The starting design was a 79-residue helical minibinder with no reliably predicted position on its target, a hydrogenase maturation protease from Planctomycetota. Every structure and every effect on binding described here was computed rather than measured.

Target sequence: MTVHSPTGSGVISRPKVIGVGNRCRCDDGAGFAVIERIRARRPHLCVVEASGEGASLMELWKPGDEVVLVDAVRSGSAPGRIHRLDALRERIPSGFFHYSTHAFSVAEAIEMARALDLLPSRLIVYGIEGANFSAGTEMSPDVTNAVETLVDRILAEFEDQANTVIESTEVSHA

Starting binder: MNHEVFAKLLELIREFKSGRSSDKIIEIINEIASDITNGHSFKKIFKILIKKIRKKGANDEKAKKLVKALKKLEKEVVD

In silico complex, binder last:
């Protein structure tokens, strides 16, 4: 029996990376920095910029999409910390997105879409802890480093999908 | 973000899904109308909700009543 083709599932999955932010608010540019680097390294991967306005955000995905969303957060953790949430398996914690200039923002959009059965097939939310959200265009060093780490992490997820037929079954290296 | 408005929108959707009283749903909509202070930022959300509810429950009397109430609210927050 040959290996089952991943394309034989009949599901058309469309990877999409949504970067949320504001280039004029220092570390609030982190989501855009991530998708700019992804676009440069994987130009065929769908990447989208968003302001974080929630109703518009809900229109950026369809039920069949596989979405990674990246936003800067201010949650009280150390700057540059990367948070990961699987929005299909867990609810967004209260206060995770403390920073918002919109009446309806990222966390609200996700919870509204969940209530309306409009979430995509997969929604992974990455938060990069920011240090400085003042007016300005420069990201802090810790956030810049986190951007580079997250780009590699996201690209590896999609590359791992292409390598699903690796013959290692249970190799543990402690 | 108007957290009270958002919470009431979620409650409204849950009441609709549960199949509970239409009067309770209308009451929640009226509370939302009285609480909105920046209603134009919710206008797009109301359009999305109306479209989704119509698609899901086209011949459901509860869905029709909810759509009517949401359209009234949308009109009030635009003005």
């Amino acid at each position: 029996m040959t290996v089952h083709s991943p394309t034989g599932s009949g599901v058309i999955s469309r990877p999409k990376v949504i970067g949320v932010g504001n280039r004029c608010r220092c570390d609030d540019g982190a989501g855009f920095a991530v998708i700019e680097r992804i676009r440069a390294r994987r130009p065929h991967l769908c990447v989208v910029e968003a302001s974080g306005e929630g109703a518009s955000l809900m229109e950026l995905w369809k039920p069949g999409d596989e979405v990674v969303l990246v936003d800067a957060v201010r949650s009280g953790s150390a700057p540059g910390r990367i948070h990961r949430l699987d929005a299909l398996r867990e609810r967004i914690p209260s206060g995770f997105f403390h920073y918002s200039t919109h009446a309806f923002s990222v966390a609200e959009a996700i919870e509204m879409a969940r209530a309306l059965d409009l979430l995509p097939s997969r929604l992974i939310v990455y938060g990069i802890e920011g240090a400085n959200f003042s007016a300005g265009t420069e990201m802090s060093p810790d956030v810049t480093n986190a951007v580079e780490t997250l780009v590699d992490r996201i690209l590896a997820e999609f590359e791992d999908q292409a390598n699903t037929v690796i013959e290692s079954t249970e190799v543990s290296h402690a | 973000m108007n957290h009270e408005v958002f919470a009431k929108l979620l409650e409204l959707i849950r009441e609709f899904k549960s199949g509970r009283s239409s009067d309770k749903i209308i009451e929640i909509i009226n509370e939302i109308a009285s609480d909105i202070t920046n209603g134009h930022s919710f206008k797009k959300i109301f359009k999305i909700l109306i479209k989704k509810i119509r698609k899901k429950g086209a011949n459901d009397e509860k869905a029709k009543k909810l759509v009517k109430a949401l359209k009234k609210l949308e009109k009030e927050v635009v003005d």

Each design was compared with its parent, the best design up to that point. All changes were made in the binder.

The first design carried F6→R in helix 1, where F6 had no assignable contacts. The change was disfavored by the calculation. The binder still lacked a defined pose, so no contact explained the result.

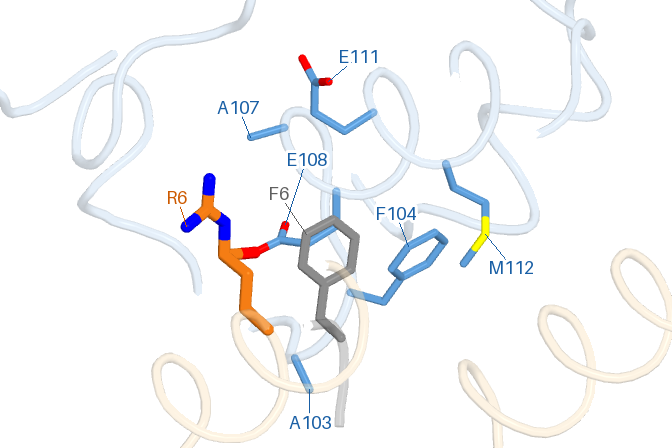
F6→R near target F104, E108 and M112, with the old side chain in gray, the new one in orange and target residues in blue. In every panel, a dashed line is a polar contact in that particular model; a bond that most other predictions lack is treated as absent in the text.

M1→V/I45→E altered the N-terminus and helix 3, neither of which had a known partner. Predicted binding was weaker. The pose remained uncertain, and the cost of a charge at position 45 could not be separated from that of the valine.

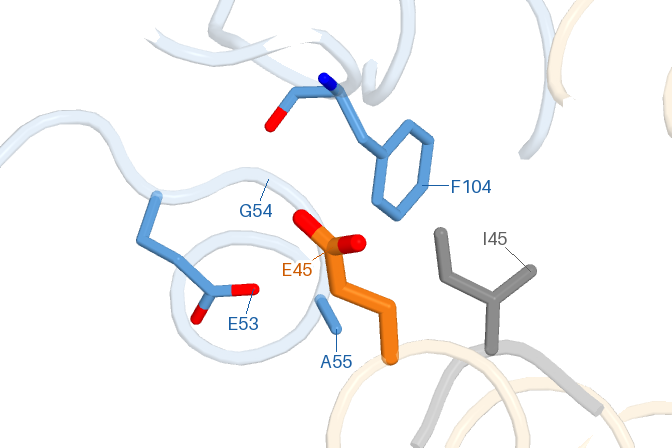
I45→E with target E53, G54, A55 and F104.

K52→Q removed a charge from helix 3 of the still unplaced binder. This design was expected to be a stronger binder and became the parent. It adopted a defined pose, with Q52 against target L118. A neutral amide may have been easier than lysine to accommodate beside that leucine.

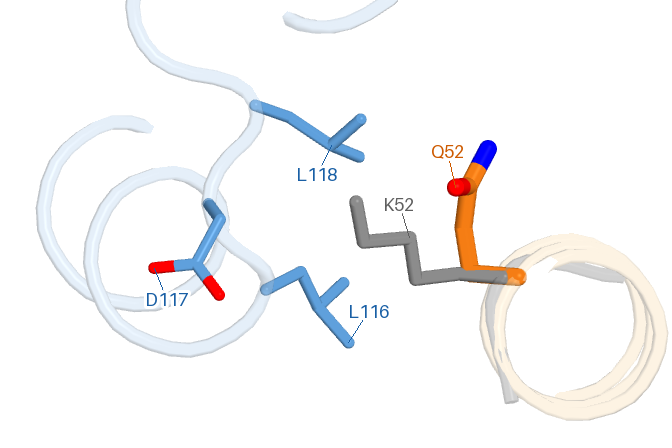
K52→Q with target L116, D117 and L118.

I45→Y/I48→M replaced helix 3 isoleucines that rested on target F104 and M58, respectively. The pair was predicted to destabilize the complex. Y45 met target M58 and M112 instead of F104, M48 stayed on M58, and binder Q52 gained target L116. The larger tyrosine or the more flexible methionine may have fitted this nonpolar surface less well.

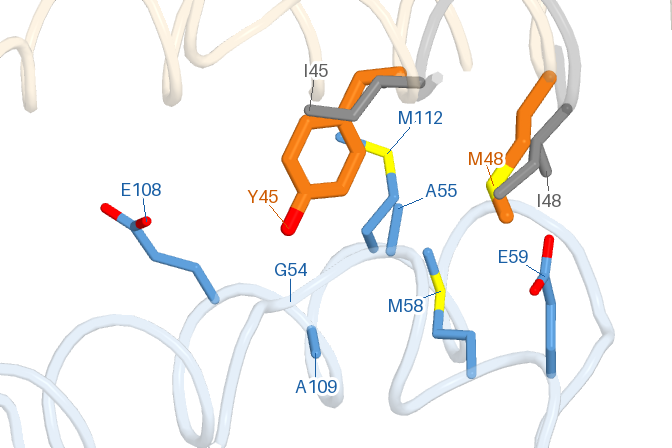
I45→Y/I48→M with target A55, M58, E59 and M112.

In H3→Y/S41→V/I48→F, the original H3 and S41 only grazed target E108 and A103, while I48 lay against target M58. Predicted binding was essentially unchanged, and the parent was kept. Y3 hydrogen-bonded to E108, V41 contacted A103, and F48 spread across target M58, E59, L116 and L118. Binder M1 and K51 also found partners, but binder N2 lost target A103 and binder K44 lost target A55 and S56. Gains and losses may have cancelled.

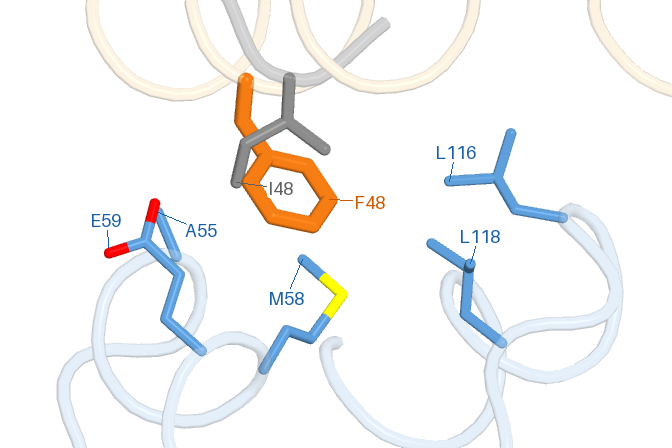
I48→F with target A55, M58, E59, L116 and L118.

H3→R/K17→M/K44→R came next. Besides the light H3 contact, the parent had K17 hydrogen-bonded to the backbone of target A115 and salt-bridged to D117, while K44 touched target A55, hydrogen-bonded to S56 and paired with E59. The combination was expected to hurt. R3 only brushed target S94, M17 leaned on target L116, and R44 kept A55 and S56 but switched its salt bridge to target E53. Losing the polar bonds of K17 was a plausible cause, although it was not tested alone.

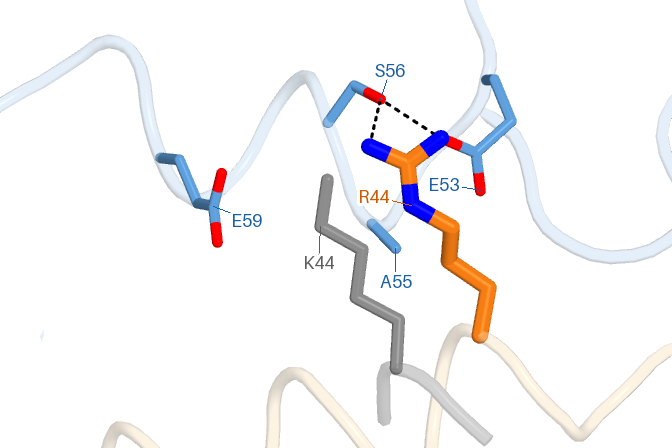
K44→R with target E53, A55, S56 and E59.

I13→V/K51→R shortened a helix 1 residue that contacted target M112, A115 and L116, and exchanged a helix 3 lysine with no persistent partner. Predicted binding was stronger, and both changes were carried forward. V13 kept A115 and L116, and R51 made no lasting contact. The smaller valine may have let helix 1 settle more comfortably, but an indirect effect of R51 remained possible.

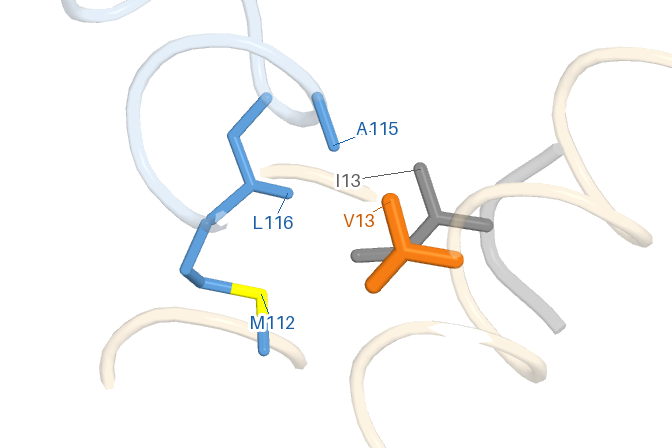
I13→V with target M112, A115 and L116.

I48→L/Q52→R changed an isoleucine in light contact with target A55, M58, E59, L116 and L118, and the glutamine lying against the last two. The design was expected to be a much weaker binder. It no longer had a reliable pose. Arginine, like the original lysine, put a long cationic side chain at position 52, suggesting that this site suited a neutral residue, though L48 may have contributed.

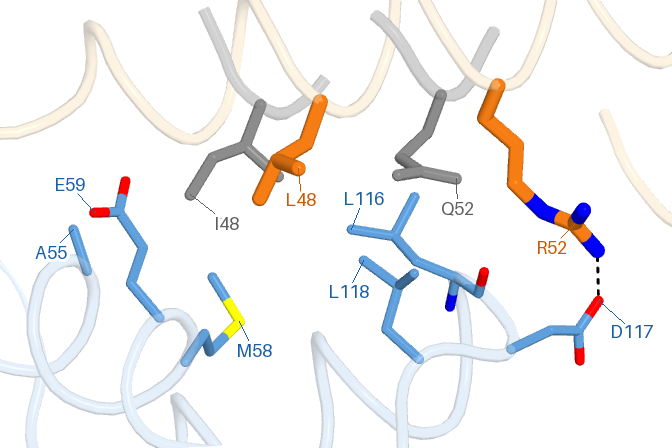
I48→L/Q52→R with target M58, E59, L116, D117 and L118.

F42→N/I45→K put polar side chains in helix 3, where F42 had touched target A103 and I45 had covered target M58 and F104. The calculation strongly disfavored the pair. Again the binder could not be placed with confidence. Burying a lysine against methionine and phenylalanine would cost its hydration, a likely penalty alongside the loss of the F42 ring.

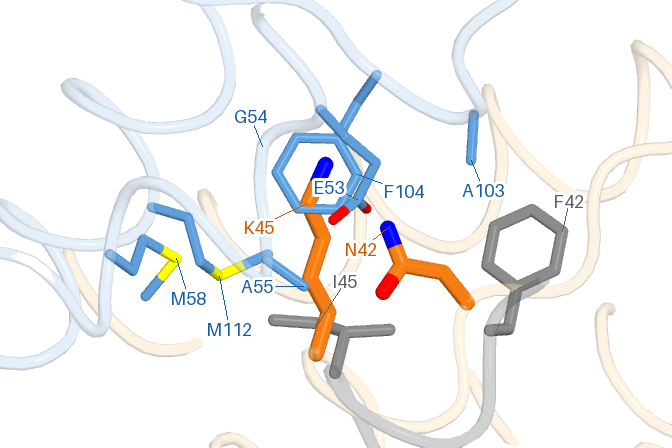
F42→N/I45→K laid onto the parent's pose, with target A55, M58, A103, F104 and M112.

L49→I moved the branch point of a helix 3 side chain that rested on target L116. The change was predicted to stabilize the complex and was retained. I49 contacted target M112 instead, and binder H3 gained a hydrogen bond to target E108. Because the two side chains are isomers, shape rather than size probably made the difference.

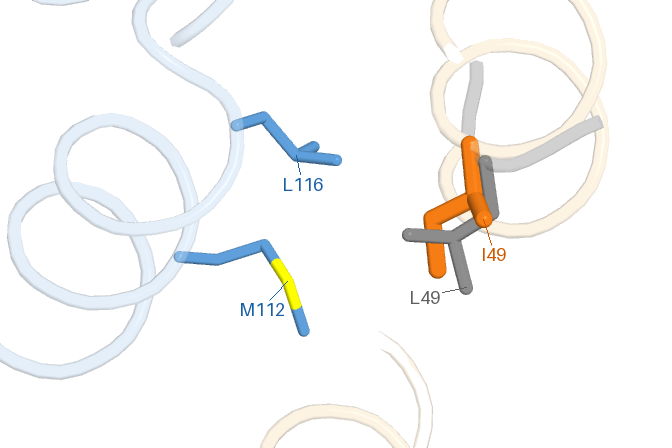
L49→I with target M112 and L116.

F16→H/S34→K involved positions in helices 1 and 2 that did not consistently touch the target. The design was favored by the calculation and became the parent. Neither new residue engaged the target, so the contacts did not explain the gain. An effect on the binder's own fold was one possibility.

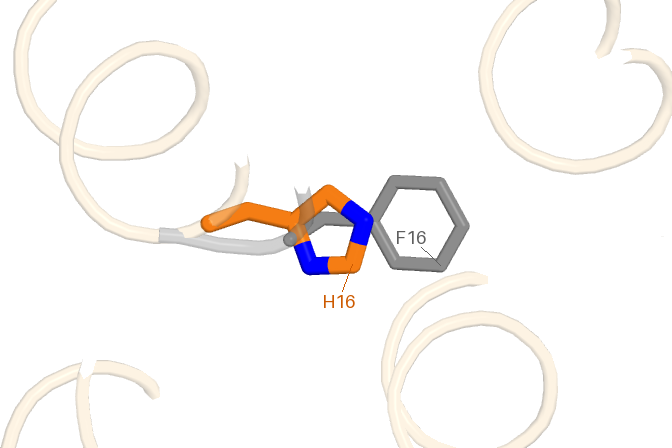
F16→H, with no target residue close enough to be drawn.

K8→L replaced a helix 1 lysine that also lacked a regular partner. It made little difference to predicted binding and was not adopted at this point. L8 formed no stable contact, and binder H3 lost its hydrogen bond to target E108, suggesting that this bond contributed little.

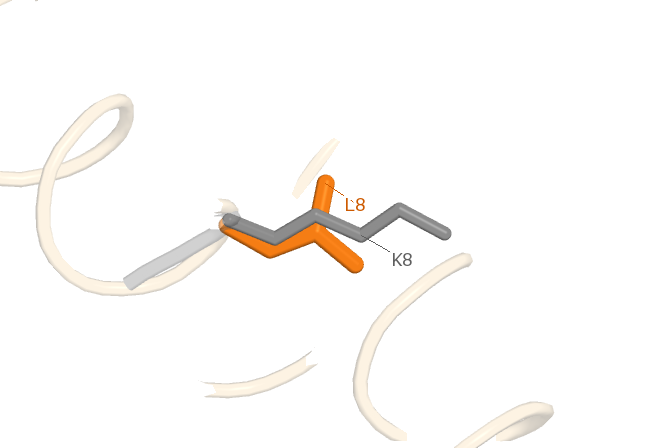
K8→L, with no target residue near enough to be shown.

F42→L/I49→L removed the ring beside target A103 and restored leucine in place of the isoleucine on target M112. The design was expected to be a weaker binder. L42 lost contact, while L49 touched both target M112 and L116. Binder S41 gained a hydrogen bond to target E53, but binder Q52 lost both its packing against L116 and its hydrogen bond to that residue's backbone. The result agreed with the earlier preference for I49, although L42 could have shared the cost.

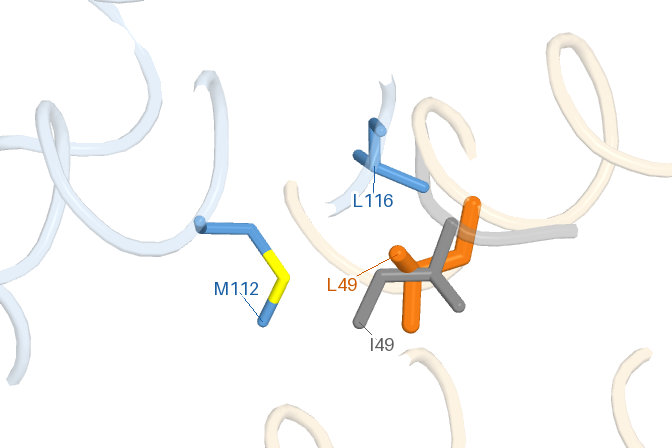
I49→L with target M112 and L116.

L10→V/I48→M changed a helix 1 leucine lying against target E111 and M112 and the isoleucine on target A55 and M58. Predicted binding was weaker. V10 retained only M112, and M48 only M58. Binder I45 picked up A55 and binder I49 picked up target L116, evidently without compensating. The shorter valine and unbranched methionine probably covered the surface less well.

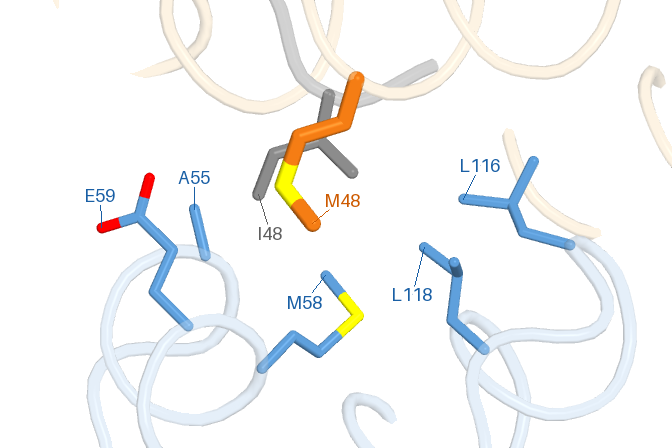
I48→M with target A55, M58, E59, L116 and L118.

F46→I exchanged a helix 3 aromatic residue that had no sustained contact with the target. The change was expected to hurt. I46 likewise made none, though binder I49 gained target L116. The contacts did not account for the loss, but the ring may have supported the packing of the binder's own helices.

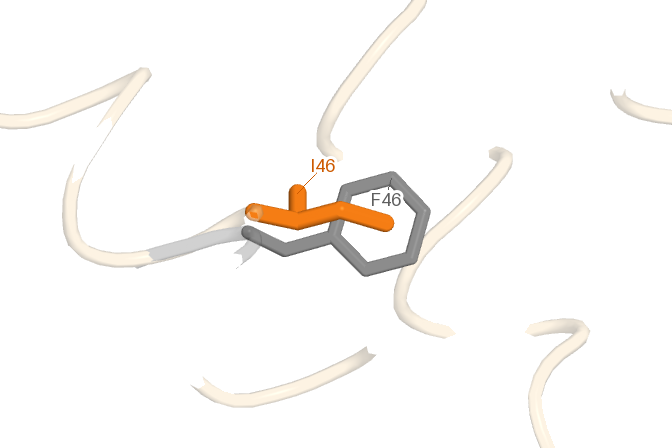
F46→I, with no target residue within drawing distance.

M1→S/K8→L/I45→L combined changes at M1, which skimmed target Y99, at the noncontacting K8, and at I45, which sat on target M58 and F104. The calculation favored this design, and all three changes were kept. L45 held both partners and added target M112, S1 and L8 had no lasting contacts, and binder H3 lost its bond to target E108. Since K8→L alone had been neutral, a better fit of L45 was the likeliest reason, although S1 was not ruled out.

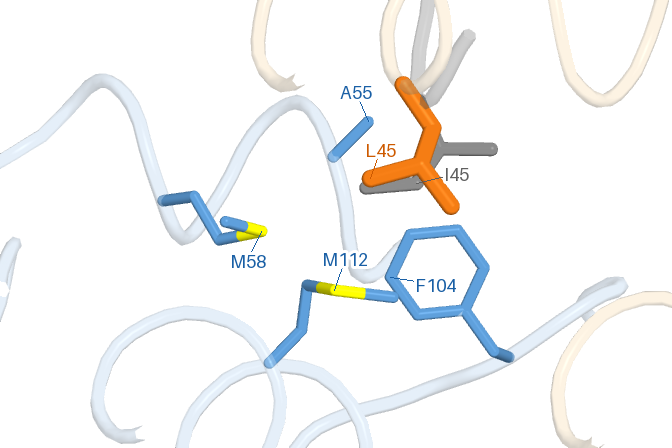
I45→L with target A55, M58, F104 and M112.

This last design was the best overall. It carried M1→S/K8→L/I13→V/F16→H/S34→K/I45→L/L49→I/K51→R/K52→Q, had a confidently modelled interface, and was expected to be a much stronger binder than the starting design.

Final binder: SNHEVFALLLELVREHKSGRSSDKIIEIINEIAKDITNGHSFKKLFKIIIRQIRKKGANDEKAKKLVKALKKLEKEVVD

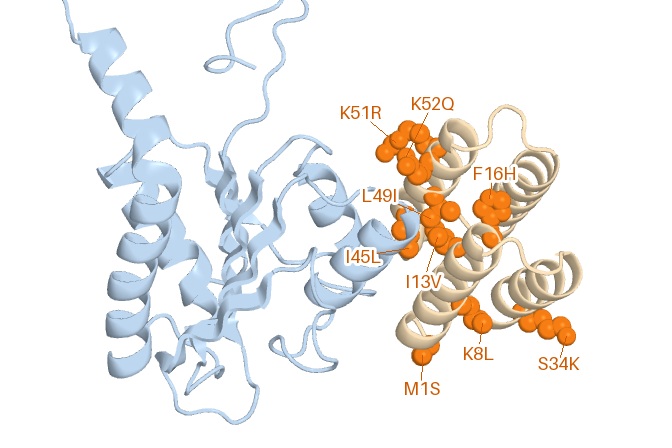
The final complex, with the target in pale blue, the binder in pale orange and side chains that differ from the start as orange spheres.

Overall, the predictions favored a binder that laid helices 1 and 3 over a nonpolar target patch formed by M58, F104, M112, A115, L116 and L118. From helix 1, aromatic F6 covered target F104, E108 and M112, while L10 and the smaller V13 continued along M112, with V13 reaching A115 and L116. From helix 3, the preferred residues were branched and aliphatic: leucine at 45, and isoleucine at 48 and 49. Neutral Q52 lay against target L116 and L118 and hydrogen-bonded to the L116 backbone. Around this core, basic binder residues met target acids: R14 with E111 (despite the nearby like charge of target R91), K17 and K56 with D117, and K44 with E59.

The calculations argued against charged residues at binder positions 6, 45 and 52, methionine at 48, shortening L10, and giving up K17 or the rings of F42 and F46. Of these, only positions 6, 46 and 52 were tested singly, so the others were less certain. Extra contacts alone did not ensure stronger predicted binding, and the favored pattern was a closely fitted nonpolar core bordered by complementary charges.